The surface this binder covers is mixed: greasy patches of leucine, valine, phenylalanine and proline, ringed by charged side chains and crossed by loops whose backbone is open to hydrogen bonds. It belongs to a bacterial YbaK/aminoacyl-tRNA synthetase-associated domain-containing protein. The binder is a minibinder of 83 residues, built from helices.

All the structures are modelled, and each verdict on binding is a computer's prediction about the interface, not a measurement. Each mutant below is compared with the template, the best-ranked design so far.

Target sequence: MKKQLLFNFLAEHQLPYQLHEHEPVFTVEEGKHLSASINGAHSKNLFLKDKKKNFFLVSILEHKRVNLKQLSKIYGKGGLSFASAEELDEKLKLTPGSVTPYALLNDIEQKIVFILDEDFLTFEIVNFHPLQNDLTVSMSIGSFLRFFQLIHHQINIIQIPIL

Starting binder, the first template: SNEEKAKILFRAVDRAVAVINERGDEELLQELFDILDFMRLPASIEDFTDEQLIFAARAFIRLFRNDPELRRIFEEALERLLQ

Here is the predicted structure of the unmutated complex.
Amino acid sequence: MKKQLLFNFLAEHQLPYQLHEHEPVFTVEEGKHLSASINGAHSKNLFLKDKKKNFFLVSILEHKRVNLKQLSKIYGKGGLSFASAEELDEKLKLTPGSVTPYALLNDIEQKIVFILDEDFLTFEIVNFHPLQNDLTVSMSIGSFLRFFQLIHHQINIIQIPIL
Amino acid sequence: SNEEKAKILFRAVDRAVAVINERGDEELLQELFDILDFMRLPASIEDFTDEQLIFAARAFIRLFRNDPELRRIFEEALERLLQ
Repeated sequence: MKKQLLFNFLAEHQLPYQLHEHEPVFTVEEGKHLSASINGAHSKNLFLKDKKKNFFLVSILEHKRVNLKQLSKIYGKGGLSFASAEELDEKLKLTPGSVTPYALLNDIEQKIVFILDEDFLTFEIVNFHPLQNDLTVSMSIGSFLRFFQLIHHQINIIQIPIL
Repeated sequence: SNEEKAKILFRAVDRAVAVINERGDEELLQELFDILDFMRLPASIEDFTDEQLIFAARAFIRLFRNDPELRRIFEEALERLLQ
């Protein structure tokens, strides 16, 4: 999915956002320093599958590591693992490292389960990539949640188990 | 094609994921995807250039420089990308 379709949707539905450009980095520590220059909660986004080929998009605060074993006690059948690059391309037309809940604009049939870290609700502003990894979109938490209402996609807001 | 070359890189990523999964190292697994996020690589598989694919393979070789099993996976991918 092209990022311009996302921006057109946000504009058409009057969802305010700010766009930030940032440079590539090659360690987690470098990425954390870059994120500190942009206000709000920063995210990481996982595309997972279970043994029955159900797919899950998990958005968590950037500093967290998901406990997949514990998460699989709540979601999935037979445990959770990362989806392959081929499965990600097939389901969301994204490459590994580009996962974003904004891609759910294209999940019209709601076949992907969206799980959101409840700690995002404690922030005024949340930050996600807009289908391009060198950009970050800042939205109010309210506008972000409304985006999913407008695309008719359920959000499963939970306390994410962490390592 | 560039799409076919991109698949070489991402099959290597999938092989690395399988190795890390077998080890049970959930933290390394998530670090690998964090680094992919930070590389500014194209979000669509058809948009990759040879330069971006080679850059990414070399970055993973450096990341796994002290892990011969994982490093070899990306060394093999780089070799195919350079053909």

In this first template, the binder's Phe10 and Leu36 pack on the target's Pro96, while Gln30, Leu29 and Phe33 gather around the target's Phe82. Asp34 forms salt bridges with the target's Lys44 and Arg65, and the loop at Pro42 and Ala43 bonds to the backbone of the target's Thr95.

Q: What happens when helix 2 takes Asp34Met and Phe38Lys, and the loop after it takes Arg40Met?

A: This mutant ranks worse, so the template stays. Asp34 gives up its salt bridges with the target's Lys44 and Arg65, and Met34 only grazes Val28. Lys38 loses the packing of Phe38 on Val28 and Gly31 but gains a salt bridge with the target's Glu62. Met40 spreads over more of the target than Arg40 did, from His22 to Asp134. The likely cost is at position 34, where an uncharged side chain cannot answer two positive ones.

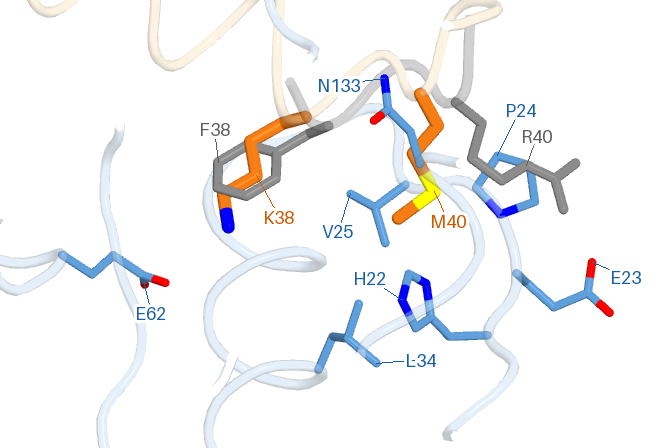
Arg40Met and Phe38Lys, with the old side chains in gray, the new ones in orange and target residues including Pro24, Val25 and Glu62 in blue. These views use one predicted model apiece and draw its polar contacts as dashes; the text goes by what most predictions agree on, which may be fewer bonds.

Q: How does the template respond to Phe10Met and Asp14Ser in helix 1, together with Gln30Glu in helix 2?

A: The predicted effect is strongly negative, and the template is kept. Met10 still packs on the target's Ala85, Thr95 and Pro96. Ser14 keeps a hydrogen bond to the backbone of Ala85 and adds one to Glu86, but loses its packing. Glu30 gains salt bridges with the target's Lys44 and Arg65, yet no longer packs on Leu46 or Phe82. Perhaps a full charge sits poorly beside those greasy residues, though three mutations share the result.

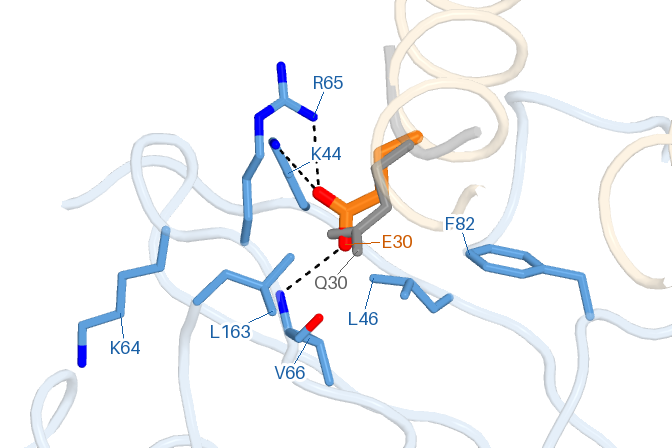
Gln30Glu beside the target's Lys44, Leu46, Arg65, Val66 and Phe82.

Q: Can helix 2 accept Glu26Leu, Gln30Met and Met39Val at once?

A: It is predicted to bind far more weakly, and the template does not change. The model cannot settle on a reliable placement for this mutant, so its new contacts can't be read. What was at stake is clearer: Glu26 bonds to the backbone of the target's Leu68, Gln30 bonds to the backbone of Val66, and Met39 makes only slight contact. Leucine and methionine side chains cannot replace those hydrogen bonds, which may be part of the trouble.

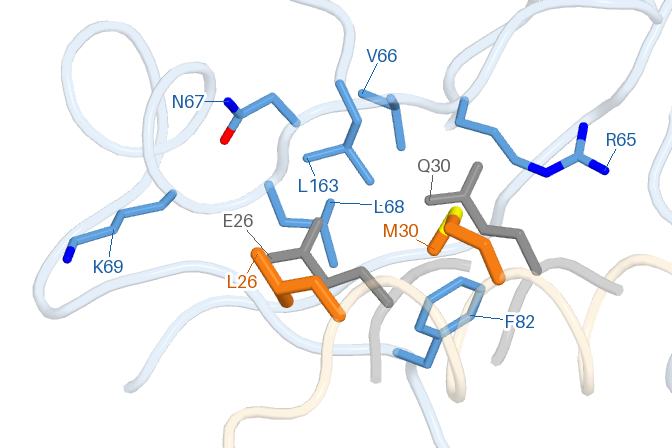
Gln30Met and Glu26Leu near the target's Arg65, Val66, Leu68 and Phe82.

Q: What do Phe10Glu in helix 1 and Phe38His in helix 2 do as a pair?

A: The modelled interaction gets much weaker, leaving the template in place. Phe10 packs on the target's Ala85, Thr95 and Pro96, whereas Glu10 just brushes the last two. His38 packs on Gly31 and Lys32, but the backbone pairing with the target's Val25 is gone. Arg40 picks up a hydrogen bond to Ser35. A negative charge is probably a poor substitute for an aromatic ring against proline and alanine, although His38 may contribute too.

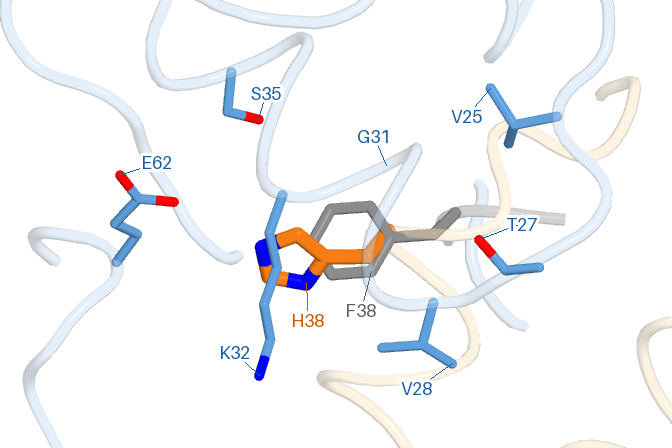
Phe38His near the target's Val25, Val28, Gly31 and Lys32.

Q: What if helix 2 carries Asp34Glu, Phe38Arg and Met39Glu?

A: This one is expected to hurt binding, so the template carries on unchanged. Glu34 keeps both salt bridges, with the target's Lys44 and Arg65, and also packs on Lys44. Arg38 has only light contact with Val25 and Val28, and Glu39 has no lasting contact at all. With the charges at 34 preserved, the lost packing of Phe38 is a more likely culprit.

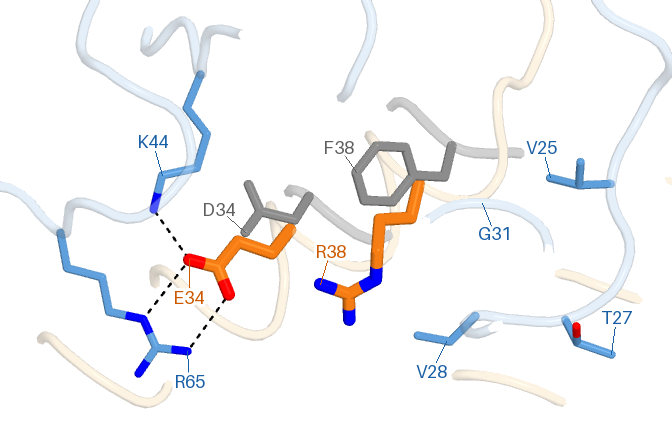
Phe38Arg and Asp34Glu beside the target's Val25, Val28, Lys44 and Arg65.

Q: How do Gln30Met, Glu31Lys and Phe33Gln, all in helix 2, fare together?

A: The mutant ranks worse than the template, which remains the reference. Met30 packs on the target's Leu46, Arg65, Leu68 and Phe82, but the hydrogen bond to the backbone of Val66 disappears. Lys31, like Glu31, makes only slight contact with Arg65. Gln33 still reaches Phe82 and adds Leu46, while Asp37 elsewhere loses its hydrogen bond to His129. Methionine is greasy enough for the patch but cannot make Gln30's polar contact, a plausible reason for the drop.

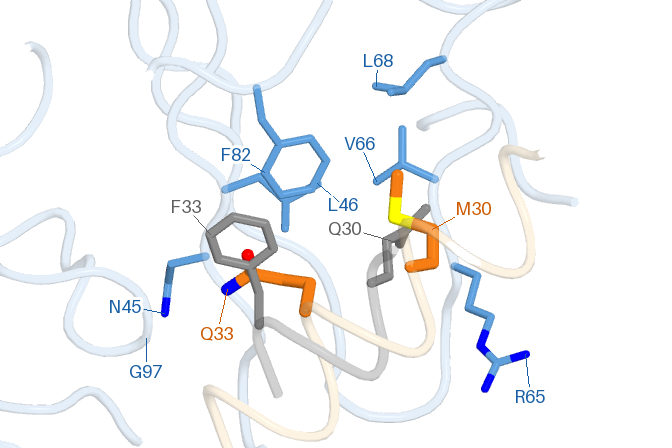
Gln30Met and Phe33Gln around the target's Leu46, Arg65, Val66 and Phe82.

Q: Do Ala43Gly, in the loop after helix 2, and Phe55Tyr, in helix 3, change the picture?

A: They do, for the worse: this mutant is predicted to bind more weakly, and the template holds. Yet Gly43 keeps its backbone bonding with the target's Thr95, and Tyr55 still packs on Phe26 while gaining a hydrogen bond to that residue's backbone. The contacts don't explain the decline.

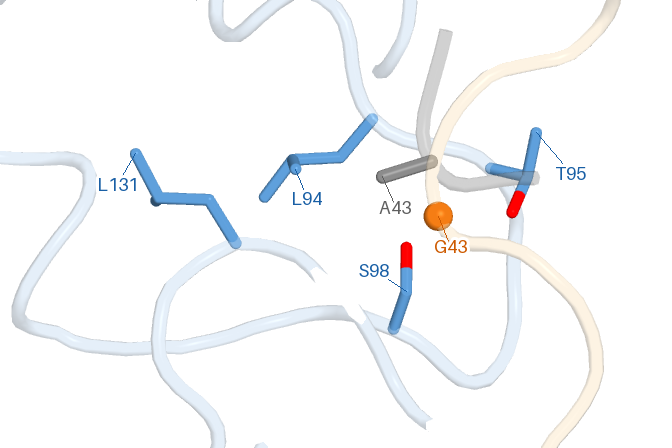
Ala43Gly next to the target's Leu94, Thr95 and Leu131.

Q: What comes of adding aromatic bulk with Asp34Tyr and Phe38Trp in helix 2, plus Phe55Tyr in helix 3?

A: The predicted effect is negative, and the template survives. Tyr34 packs on the target's Val28, Lys44 and Glu62 and bonds to Glu62, but the salt bridges with Lys44 and Arg65 are lost. Trp38 packs on Val25 and Leu34 in place of Val28 and Gly31. Tyr55 stays against Phe26. A neutral tyrosine probably cannot repay the loss of Asp34's charge.

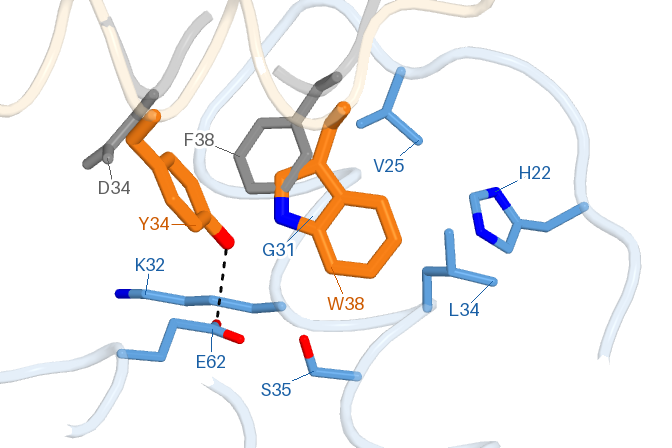
Phe38Trp and Asp34Tyr near the target's Val25, Leu34 and Glu62.

Q: What is the effect of Phe10Tyr in helix 1, Phe38Ser in helix 2 and Pro42Phe in the following loop?

A: It ranks far worse, and the template is retained. The binder settles in a different pose, so old and new contacts don't compare one for one. Phe42 packs on the target's Leu46 and Phe82, where Pro42 had offered a backbone hydrogen bond to Thr95. Tyr10 keeps only Pro96, and Ser38 lightly touches Thr27 and Val28. The small serine likely fills too little space to replace phenylalanine, but the shifted pose blurs any single cause.

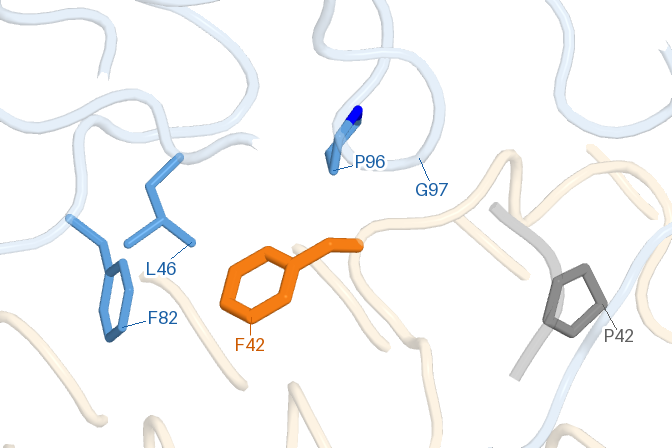
Pro42Phe, with the old binder laid onto the new pose, near the target's Leu46, Phe82 and Pro96.

Q: And Phe38Lys in helix 2 with Ser44Arg in the loop?

A: This mutant ranks better and becomes the new template. Lys38 trades the packing of Phe38 on Val25, Val28 and Gly31 for a salt bridge with the target's Glu62. Arg44 makes light contact with Met1, Lys2, Lys93 and Thr95, and Arg40 now packs on Val25. The pairing of opposite charges at Glu62 may well help. Still, the same Phe38Lys appeared earlier in a mutant that lost Asp34, and that one ranked worse, so its company matters.

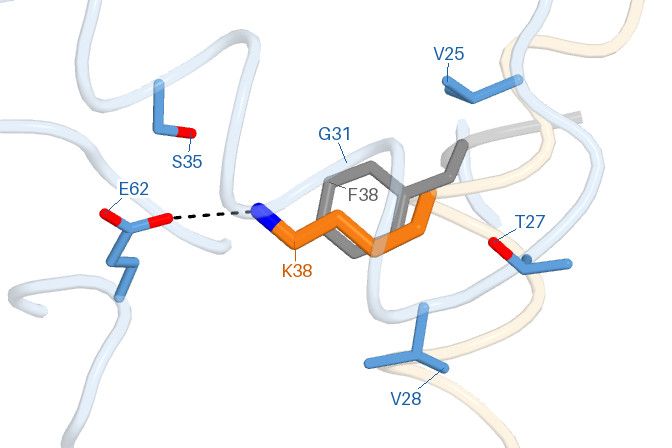
Phe38Lys near the target's Val25, Val28, Gly31 and Glu62.

Q: Starting from this new template, what do Phe33Arg in helix 2 and Arg44Trp in the loop do?

A: Together they are expected to hurt badly, so the template stands. Trp44 packs firmly on the target's Met1, Lys2 and Lys93, Lys38 adds packing on Val28, and the binder's Glu46 gains a salt bridge with Lys2. Arg33 still packs on Phe82. More contact does not mean a better rank here; a charge in place of a greasy ring at Phe82 is one possible cost.

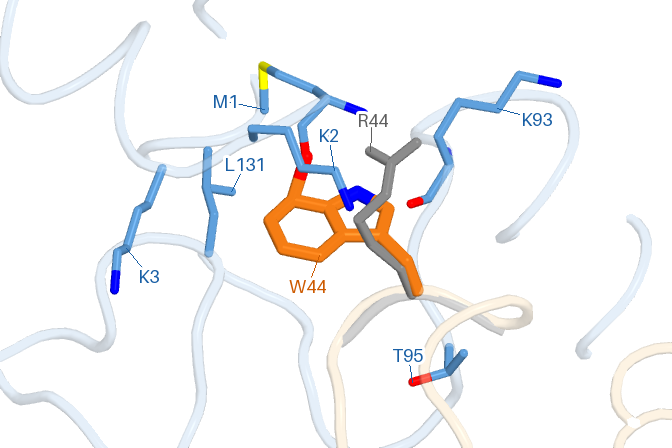
Arg44Trp against the target's Met1, Lys2 and Lys93.

Q: How does the template take Phe33Tyr in helix 2, Ala43His in the loop and Phe55Ile in helix 3?

A: The modelled interaction becomes much weaker, and the template is not replaced. His43 gains hydrogen bonds to the backbone of the target's Met1 and Leu131, packs on Leu94 and Leu131, and keeps backbone pairing with Thr95. Tyr33 remains on Phe82 and Ile55 on Phe26. A backbone bond to Asn133 passes from Leu41 to Arg40. Histidine is far larger than alanine and may crowd the loop, but the contacts alone don't show it.

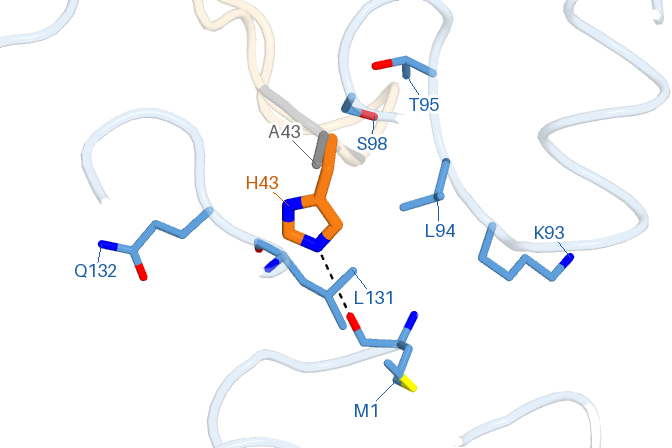
Ala43His near the target's Met1, Leu94, Thr95 and Leu131.

Q: Does it matter if Glu27Lys enters helix 2 alongside Ile45Leu in the loop?

A: Hardly: the mutant ranks about level with the template, which is kept. Glu27 has a salt bridge with the target's Arg65 and packs on Leu163, while Lys27 places a like charge near Arg65. Leu45 packs on Asp89 and Thr95, which Ile45 only grazed. The gain at 45 may offset the loss at 27, though the two are never separated.

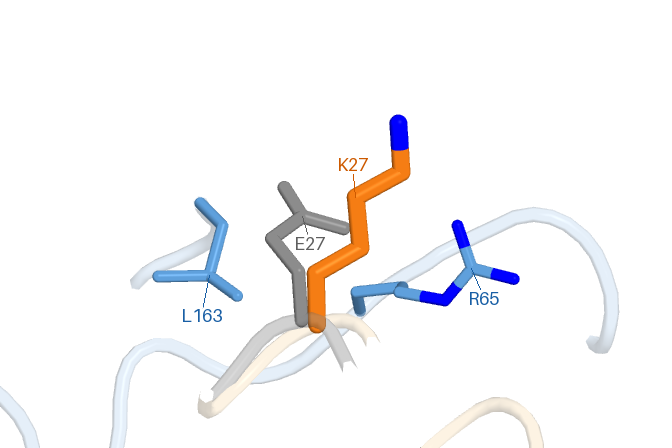
Glu27Lys beside the target's Arg65 and Leu163.

Q: What follows from Asn21Leu in helix 1, Arg44Phe in the loop and Arg62His in helix 3?

A: The mutant is predicted to bind far more weakly, and the template persists. Phe44 packs on the target's Met1 and Lys2, Leu21 lightly touches Ser81, and position 62 has no lasting contact either way. Lys38 gains packing on Val28, while Glu27 loses its salt bridge with Arg65. That loss is a weak explanation, since Glu27Lys gave it up too with little change in rank. The size of the fall stays unexplained.

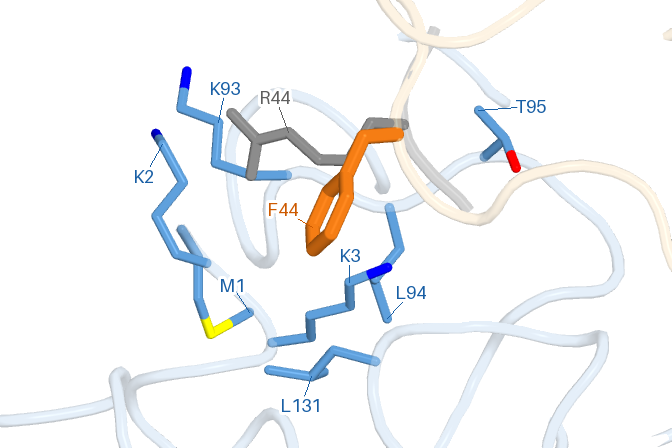
Arg44Phe near the target's Met1, Lys2, Lys93 and Thr95.

Q: Can Phe10Tyr in helix 1 and Met39Gln in helix 2 work on this template?

A: The predicted effect is strongly negative, so the template remains. Tyr10 packs on the same target residues as Phe10: Ala85, Thr95 and Pro96. Gln39 makes slight contact with Pro24 and Val25. Elsewhere, Glu27 loses its salt bridge with Arg65, Arg40 its packing on Val25, and Ala43 one backbone bond to Thr95, while Arg40 gains a bond to the backbone of Asn133. Tyrosine's extra polar group may be unwelcome in a greasy pocket of contacts.

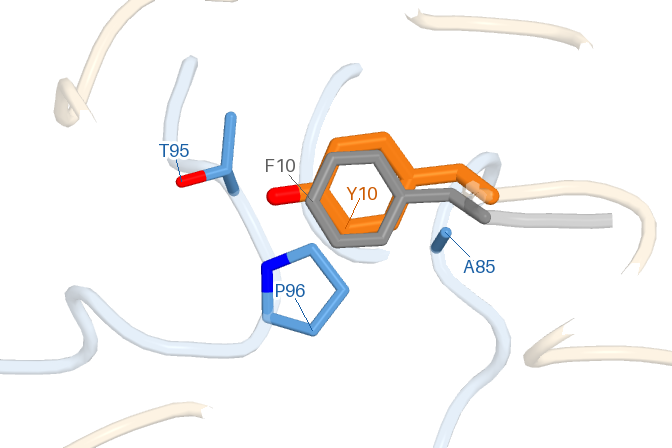
Phe10Tyr against the target's Ala85, Thr95 and Pro96.

Q: What about Asn21Gln in helix 1, Met39Leu in helix 2 and Glu76Arg in helix 4?

A: This mutant is predicted to bind more tightly, and it takes over as the template. Gln21 forms a hydrogen bond to the backbone of the target's Phe82, where Asn21 had no lasting contact. Leu39 packs on Val28, whereas Met39 only grazed Val25. Lys38 also packs on Gly31, and position 76 touches nothing before or after. A greasy leucine suits a valine, so Leu39 plausibly helps, but the share of each mutation is unknown.

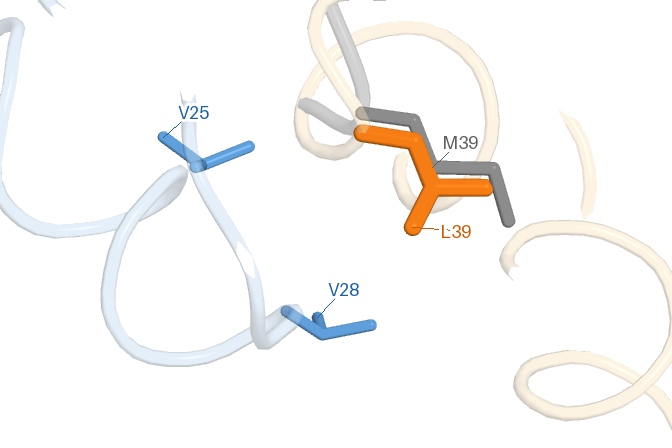
Met39Leu near the target's Val25 and Val28.

That last mutant is the best design overall, and it ranks better than the starting binder. It differs at five positions: Asn21Gln, Phe38Lys, Met39Leu, Ser44Arg and Glu76Arg.

Final binder: SNEEKAKILFRAVDRAVAVIQERGDEELLQELFDILDKLRLPARIEDFTDEQLIFAARAFIRLFRNDPELRRIFERALERLLQ

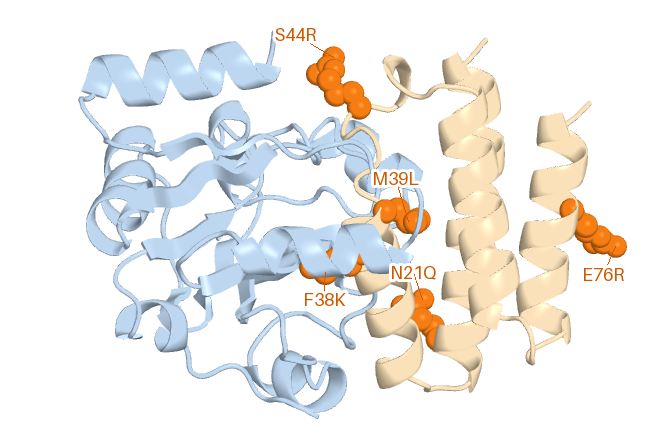
The whole final complex, with the target in pale blue, the binder in pale orange and the side chains that differ from the start as orange spheres.

What does this target want from a binder? Since every mutant combines mutations, these lessons are leanings. The predictions favor phenylalanine at binder position 10, against the target's Ala85, Thr95 and Pro96, and at 33, against Phe82; every replacement tried there sits in a lower-ranked mutant. The same holds for Phe55 on Phe26.

Position 34 favors aspartate, facing Lys44 and Arg65. Even glutamate, which keeps both salt bridges, came in a mutant that ranks worse. Position 30 favors glutamine, which combines packing near Phe82 with a hydrogen bond to the backbone of Val66. Position 38 favors lysine paired with Glu62, provided Asp34 stays, and 39 favors leucine on Val28. At 21, glutamine reaches the backbone of Phe82.

In the loop, Pro42 and small Ala43 are best left to bond with Thr95, and at 44 arginine fares better than tryptophan or phenylalanine. The things to avoid are charges in the greasy patches, the loss of Asp34, and the assumption that more contact means tighter predicted binding.